Mutation notes on an antibody Fv against a stress-response A/B barrel protein

The target was a stress-response A/B barrel domain-containing protein from Actinomycetes.

Target sequence: MTVHMGMLTLVETSTLADRESIRDGLEALVGVVPGLEKADVHFDLGLKDGNAALVFAMTFDSEESWRGYGAHPAHVAVIQERIAPVLASKSFVQIDGPLA

Starting Fv, numbered sequentially along each chain: VH: EVQLVESGGGLVQPGGSLRLSCAASGFADTTLFDHWVRQAPGKGLEWVAVIDRVMDETAYADSVKGRFTISADTSKNTAYLQMNSLRAEDTAVYYCARAEPSLDYTLAYWGQGTLVTVSS VL: DIQMTQSPSSLSASVGDRVTITCRASQDVSKYNAWYQQKPGKAPKLLIYSADKRPSGVPSRFSGSGSGTDFTLTISSLQPEDFATYYCQQLFWVPYTFGQGTKVEIK

This is the structural model for those sequences.
Amino acid sequence: MTVHMGMLTLVETSTLADRESIRDGLEALVGVVPGLEKADVHFDLGLKDGNAALVFAMTFDSEESWRGYGAHPAHVAVIQERIAPVLASKSFVQIDGPLA
Amino acid sequence: EVQLVESGGGLVQPGGSLRLSCAASGFADTTLFDHWVRQAPGKGLEWVAVIDRVMDETAYADSVKGRFTISADTSKNTAYLQMNSLRAEDTAVYYCARAEPSLDYTLAYWGQGTLVTVSS
Amino acid sequence: DIQMTQSPSSLSASVGDRVTITCRASQDVSKYNAWYQQKPGKAPKLLIYSADKRPSGVPSRFSGSGSGTDFTLTISSLQPEDFATYYCQQLFWVPYTFGQGTKVEIK
């Protein structure tokens, strides 16, 4: 299993609704994107200034499934419509899964 | 009036390298997916690579994987294709193309192409 | 990789004829099919997206149909300017493969 994890920092003008839209979009990809087993999306608690706004972990049955996910049309729509308008910065890692 | 202009093609020996550029103008900031598509002389279209300029996700055709690298410079509205370890079968016209969100991310915009010739 | 197989490889037709070109995917690609027209020396032009939708500016004589593995491009009344090569593409899963092309020649 391959887990693709990311932290997204959003622009100052972003709202809770923007974070919810991103979460809902990413979660909805399960059952649509081949080999995507699980989508875990969580919002930052706000305990420290400068933290990212949210973290996601997308769990795939294989590295091949992850390589197809990036340009899958459903994922492309989430990026274009929900993430791009509010994204300030990002950081990613791919690790062996599953997460516990 | 949107425009894509490729540059950087030319004659190169096998094993050599070239970097192609695709300069975009007139596009809304919402067009975020750039593709490279090539066409060998007298042959059909072959998809080569894509980049998402938001999440930096890339994908490649198997024929170029490990040898070609797609990248983008958002501040210059330019995509690049770094081509290393070139082979004779890489000889083609290279088009850049851009996906249109309102057309379900199909390749609505194309440049006129730049010729790469790999010959000893 | 998903293979896209076009048929026929070439055809010859008269102005006014109905022309049909087919494309078969080696796997289910849902509606993620596009068709392109290419004239000699020019870049491809998008004709059909999402299997059956036509961008503005594309003449209504062009139509697409299909879903899953079987897709069709139809030109209802061939015009002299429709002399070109036509390509199908799947956009479901990388690599985003094209068909081998269909050359349409005017008699």

All structures and outcomes here came from computed predictions, not from measurement.

Step 1 introduced VH M55F and VH P101K. VH Met55, in CDR-H2, had sat among the target's Leu8, Phe56, Ile79, Ile83 and Phe92, while VH Pro101, in CDR-H3, had rested on target Gln80. Assessed against the target, the variant showed a gain in predicted affinity and became the baseline. VH Phe55 gave up target Phe56, added Leu87 and Lys90, and took over a backbone hydrogen bond to Lys90 from VH Val54. VH Lys101 lay against target Glu81. A rigid ring may have filled the hydrophobic pocket better, and a positive charge suited the nearby acid, but neither mutation could be credited separately.

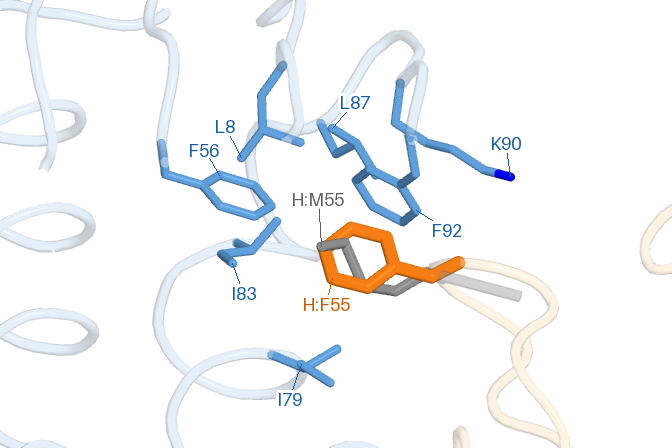
VH M55F, old side chain in gray and new in orange, with target residues including Leu8, Ile79, Leu87 and Phe92 in blue. Only one of the repeated predictions is pictured each time, with dashes for its possible hydrogen bonds; only those that persist from model to model count as bonds in the text.

Step 2 paired VH F55W with VL W93Q. VH Phe55 had occupied the hydrophobic pocket, and VL Trp93, in CDR-L3, had touched target Pro34, Ser65, Gly68 and His72. Due to these mutations, the predicted interaction was severely undermined, and the baseline stayed. The complex could not be placed reliably, so there were no contacts to explain the loss.

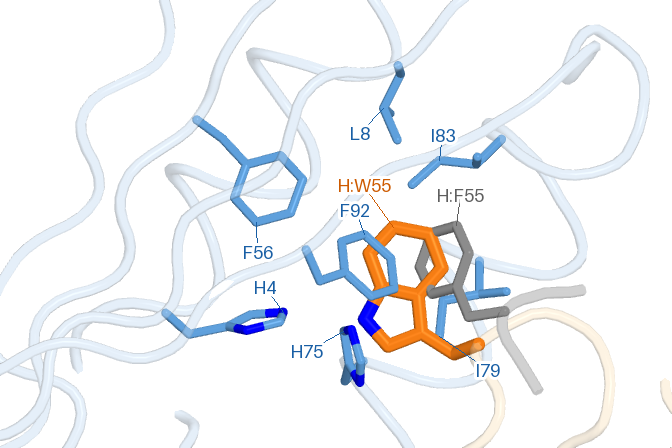
VH F55W with target Leu8, Phe56, His75, Ile79, Ile83 and Phe92.

Step 3 was VL Y96W, in CDR-L3. The tyrosine had leaned on target Ala71 and hydrogen-bonded to its backbone. Applied to the baseline, the mutation yielded a tighter binder in the prediction and was carried forward. VL Trp96 lost the hydrogen bond and settled on target Pro73. VL Leu91 also reached Pro73, VL Tyr32 met target His72 and VH Phe33 met target Gln80, while VL Trp93 left Gly68 and His72 and VH Phe55 left Leu8. Aromatic rings pack well on proline, and this closer fit around Pro73 probably outweighed the losses.

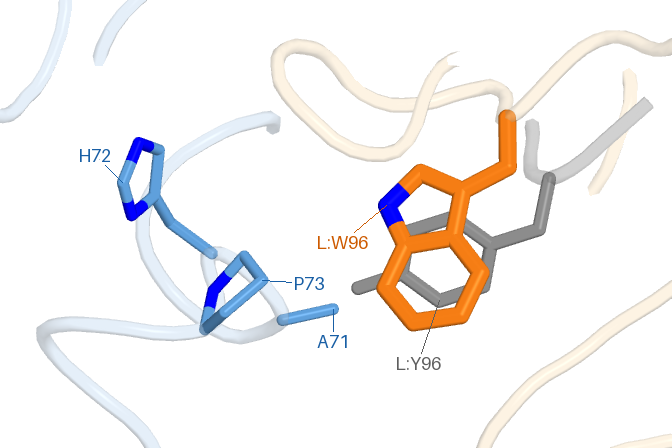
VL Y96W with target Ala71, His72 and Pro73.

Step 4 was VL W93L, replacing a tryptophan that now touched target Pro34, Glu64 and Ser65. With this variant, binding was expected to stay about level with the baseline, and it was not adopted. The leucine kept target Pro34 and picked up Gly68. A medium aliphatic side chain apparently served as well as the large ring.

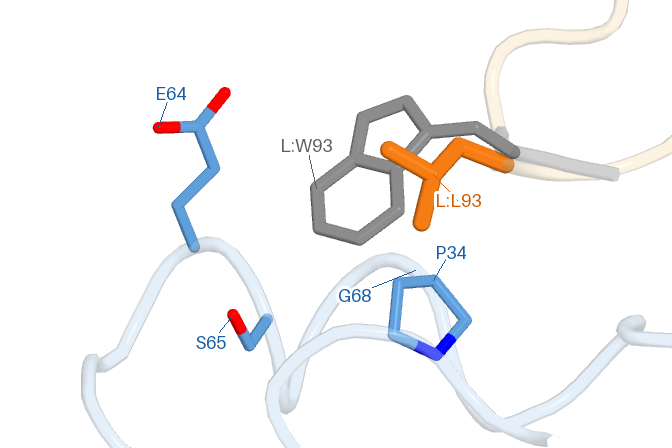
VL W93L with target Pro34, Glu64, Ser65 and Gly68.

Step 5 combined VH F33V, VH Y105W and VL V94W. VH Phe33, in CDR-H1, had covered target Val76, Ile79 and Gln80. VH Tyr105, in CDR-H3, had lain along Val76, Ala77, Gln80 and Glu81 of the same helical stretch, hydrogen-bonding to Glu81. VL Val94 had touched target Gly68 and Ala71. In the model, the set seemed to hurt binding badly, and it was dropped. VH Val33 and VH Trp105 each retained only target Gln80. VL Trp94 spread over target Ala71, His72 and Pro73 and bonded to the Ala71 backbone, and the heavy chain's hydrogen bonds rearranged. Uncovering target Val76 and losing the bond to Glu81 were plausible costs, though no mutation was isolated.

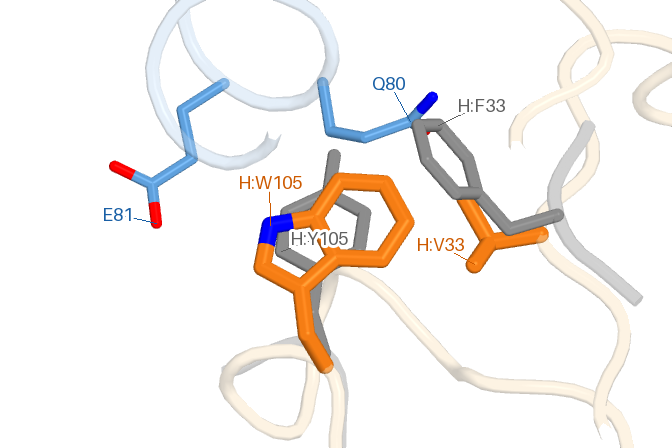
VH Y105W and VH F33V with target Gln80 and Glu81, the old binder laid onto the new pose.

Step 6 took VH F55W alone. The phenylalanine had contacted target Ile79, Ile83, Leu87, Lys90 and Phe92, with its backbone bond to Lys90. The variant was predicted to lose affinity and was set aside. The tryptophan reached target Leu8 and Phe56 and hydrogen-bonded to His75, but let go of Leu87 and Lys90. VH Asp56 formed a salt bridge with target Lys90, while VH Glu57 left target Phe92 and VH Thr30 lost its bond to Gln80. The larger ring seemed to fit only by shifting the loop. The loss was milder than in step 2, suggesting that VL W93Q had added to the damage there.

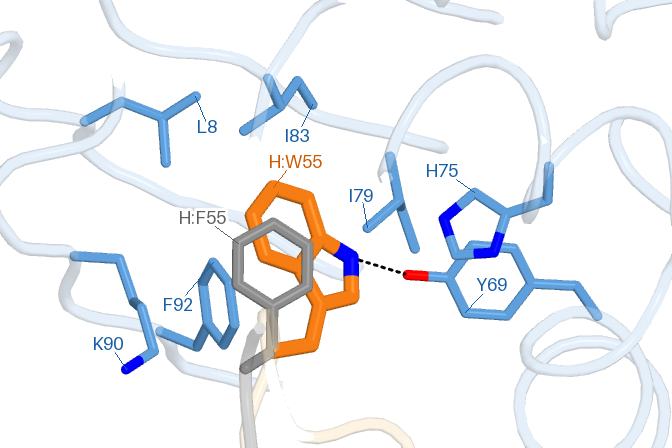
VH F55W with target Leu8, His75, Ile79, Ile83, Lys90 and Phe92.

Step 7 changed CDR-H2 with VH V54M, F55Y and E57D. VH Val54 had touched target Ile79 and Ala84, VH Phe55 had filled the pocket, and VH Glu57 had rested on target Phe92. The variant showed a large loss in computed affinity and was not kept. VH Met54 moved onto target Ile83 and Leu87 and took the backbone bond to Lys90. VH Tyr55 turned toward target Tyr69 and His75, hydrogen-bonding to the latter, and VH Asp57 met target Trp66. As with tryptophan, a polar group on the ring found His75 while the ring left Leu87. That may have been a poor trade, although the neighboring mutations could also have been responsible.

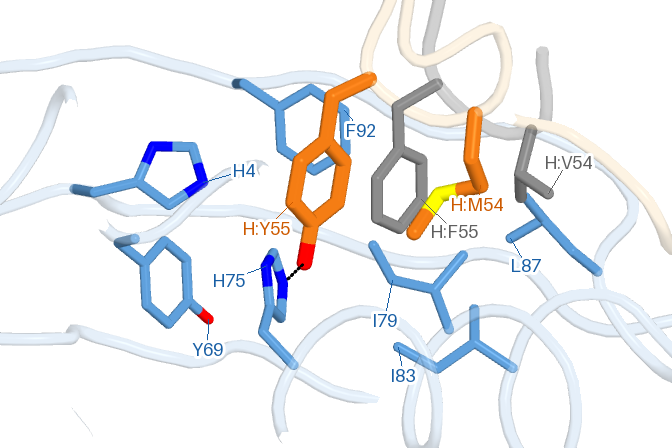
VH F55Y and VH V54M with target Tyr69, His75, Ile79, Ile83, Leu87 and Phe92.

Step 8 paired VH V54F with VL W93H. The valine had sat on target Ile79 and Ala84, and the tryptophan on target Pro34, Glu64 and Ser65. With these mutations the modelled interaction weakened, and the baseline was retained. VH Phe54 reached target Ile83, Leu87 and Lys90 and took the backbone bond from VH Phe55, while VH Glu57 left target Phe92. VL His93 touched target Pro34 and Gly68, as leucine had. A larger residue at VH 54 may have competed with its neighbor for the pocket, though the histidine's polarity could also have mattered.

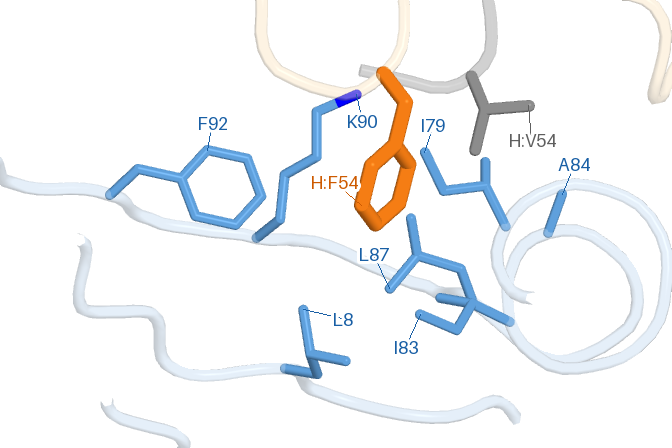
VH V54F with target Ile79, Ile83, Ala84, Leu87 and Lys90.

Step 9 introduced VH D52F and VL F92V. VH Asp52, in CDR-H2, had only grazed target Ile79, and VL Phe92, in CDR-L3, had rested on target Pro34. Together the mutations yielded a much looser predicted binder and were discarded. VL Val92 touched target Pro34 and His72, but VH Phe52 found no lasting contact. VH Phe33 lost target Ile79, and VH Thr30 and Leu32 lost their backbone bonds to Gln80. The bulky ring at VH 52 may have displaced CDR-H1, although it was not tested alone.

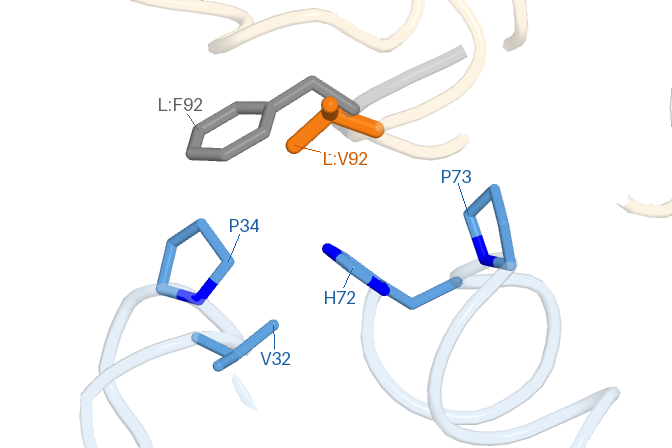
VL F92V with target Val32, Pro34, His72 and Pro73.

Step 10 was VH T31G, in CDR-H1, where the threonine had brushed target Gln80. Binding was expected to remain close to the baseline, which was left unchanged. The glycine made no persistent contact, and the backbone bonds from VH Thr30 and Leu32 to target Gln80 disappeared. Those bonds therefore appeared dispensable, and their loss was unlikely to explain earlier declines by itself.

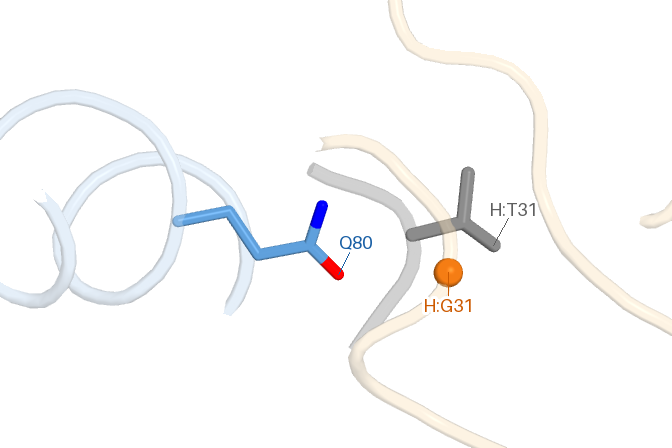
VH T31G with target Gln80.

Step 11 combined VH T30P and VH K101D. VH Thr30 had made a backbone bond to target Gln80, and VH Lys101 had lain against target Glu81. The pair seemed to hurt predicted binding severely and was rejected. No dependable pose emerged, so contacts offered no explanation. On general chemical grounds, aspartate could have repelled target Glu81, and proline could have distorted CDR-H1.

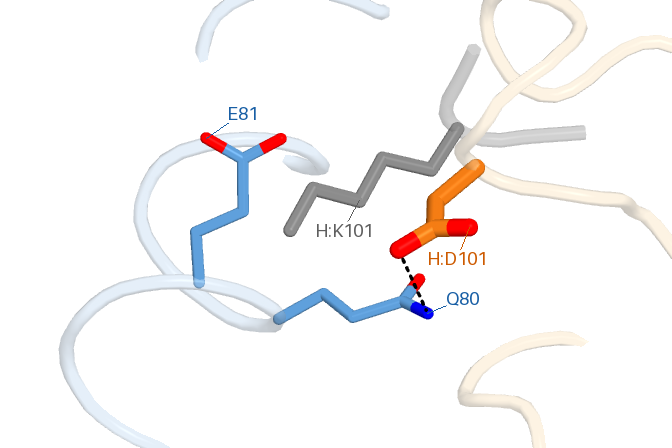
VH K101D with target Gln80 and Glu81.

Step 12 brought together VH T31S, VL W93L and VL V94T. VH Thr31 had skimmed target Gln80, VL Trp93 had touched target Pro34, Glu64 and Ser65, and VL Val94 had sat on target Gly68 and Ala71. The variant was predicted to gain affinity and became the baseline. VH Ser31 stayed marginal and VL Leu93 rested on target Gly68. VL Thr94 hydrogen-bonded to the backbone of target Arg67 and Gly68, and its own main chain also bonded to Gly68. Across the interface, a salt bridge from VH Asp56 to target Lys90 replaced the VH Phe55 backbone bond. Threonine, which offers a hydroxyl in a valine-sized shape, was the likeliest contributor, since VL W93L alone had been neutral, but it was not isolated.

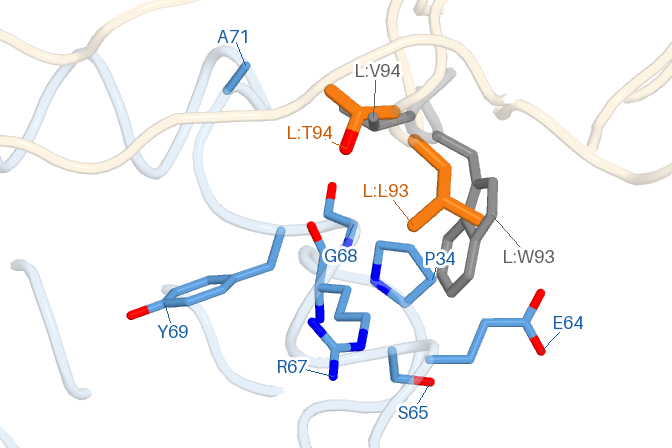
VL W93L and VL V94T with target Pro34, Glu64, Ser65, Arg67, Gly68 and Ala71.

Step 13 was VL K53S, in CDR-L2, where the lysine had made no sustained contact with the target. The variant showed essentially no change in predicted affinity and was not carried forward. The serine also stayed clear, so this position probably lay outside the interface.

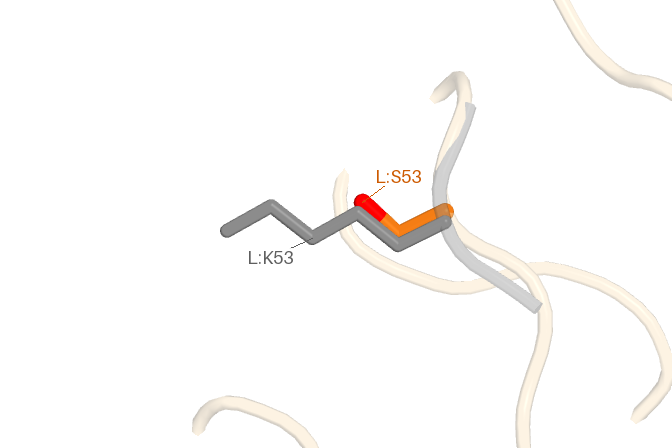
VL K53S, with no target residue near enough to be drawn.

Step 14 was VH D56E, altering the aspartate that formed the salt bridge with target Lys90. The computed interaction was largely undisturbed, and the baseline stood. The glutamate held no steady contact, but VH Phe55 regained its backbone bond to target Lys90. The two ways of engaging that lysine seemed roughly interchangeable.

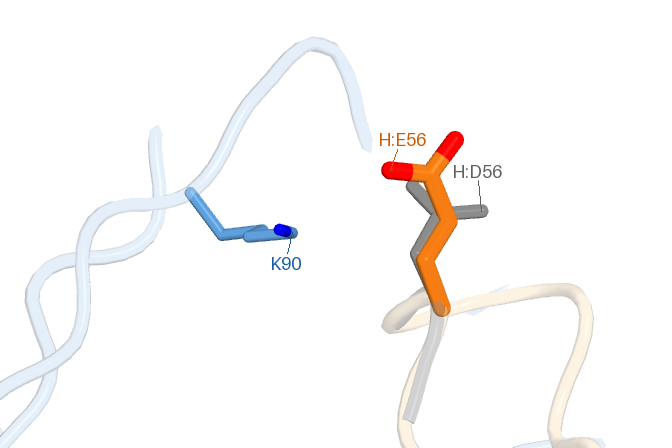
VH D56E with target Lys90.

Step 15 was VL F92S. The phenylalanine had lain against target Pro34 and His72. The mutation yielded a tighter predicted binder and was kept. The serine only brushed target Pro34, Gly68 and His72, while VL Tyr32 gained target Val32. The VH Phe55 backbone bond to target Lys90 returned in place of the VH Asp56 salt bridge. Removing the ring may have let the light chain settle closer, though the contacts explained the gain only partly. Valine here had accompanied a large loss in step 9, but alongside VH D52F.

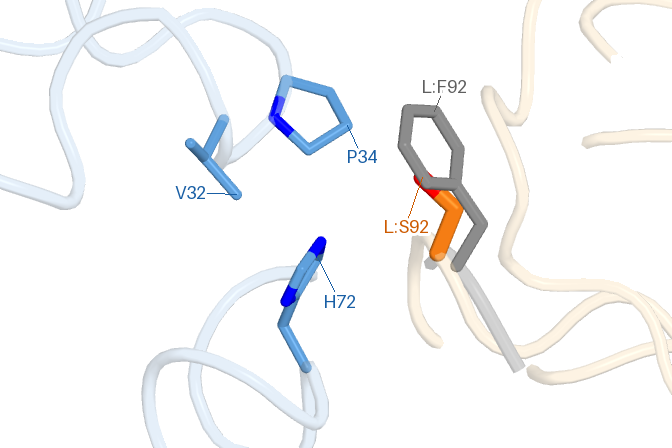
VL F92S with target Val32, Pro34 and His72.

The step 15 design was the best overall, with a confidently modelled interface and far better predicted binding than the start. It carried VH T31S, M55F and P101K, and VL F92S, W93L, V94T and Y96W.

Final sequence: VH: EVQLVESGGGLVQPGGSLRLSCAASGFADTSLFDHWVRQAPGKGLEWVAVIDRVFDETAYADSVKGRFTISADTSKNTAYLQMNSLRAEDTAVYYCARAEKSLDYTLAYWGQGTLVTVSS VL: DIQMTQSPSSLSASVGDRVTITCRASQDVSKYNAWYQQKPGKAPKLLIYSADKRPSGVPSRFSGSGSGTDFTLTISSLQPEDFATYYCQQLSLTPWTFGQGTKVEIK

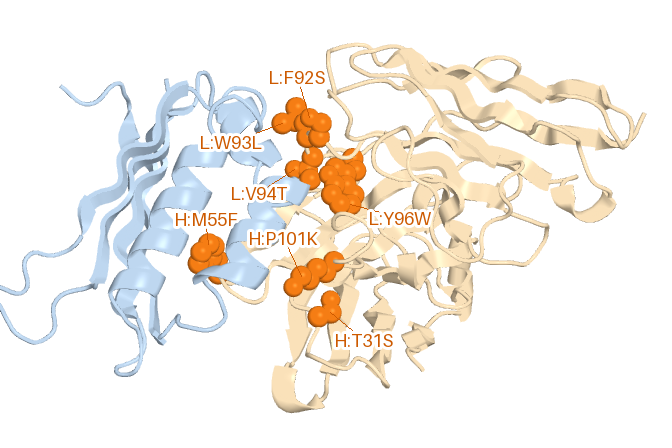
The final complex, with the target pale blue, the binder pale orange and side chains that differ from the start as orange spheres.

On the heavy chain, the predictions favored phenylalanine at VH 55, in the target pocket lined by Leu8, Ile79, Ile83, Leu87 and Phe92, with a small valine beside it at VH 54. The favored designs also kept VH Phe33 and Tyr105 over the target helix from Val76 to Glu81, with the tyrosine hydrogen-bonded to Glu81 and VH Lys101 alongside. On the light chain, they had tryptophan at VL 96 near target Ala71 and Pro73, threonine at VL 94 bonding to the backbone of target Arg67 and Gly68, and a small serine at VL 92. Leucine sufficed at VL 93, and the changes tried at VH 31, VH 56 and VL 53 appeared to matter little.

The predictions disfavored tryptophan at VH 55. With less certainty, because they came only in combinations, they also argued against tyrosine there, extra bulk at VH 52 or 54, replacing VH Phe33 or Tyr105, proline at VH 30, an acid facing target Glu81, glutamine or histidine at VL 93, and tryptophan at VL 94.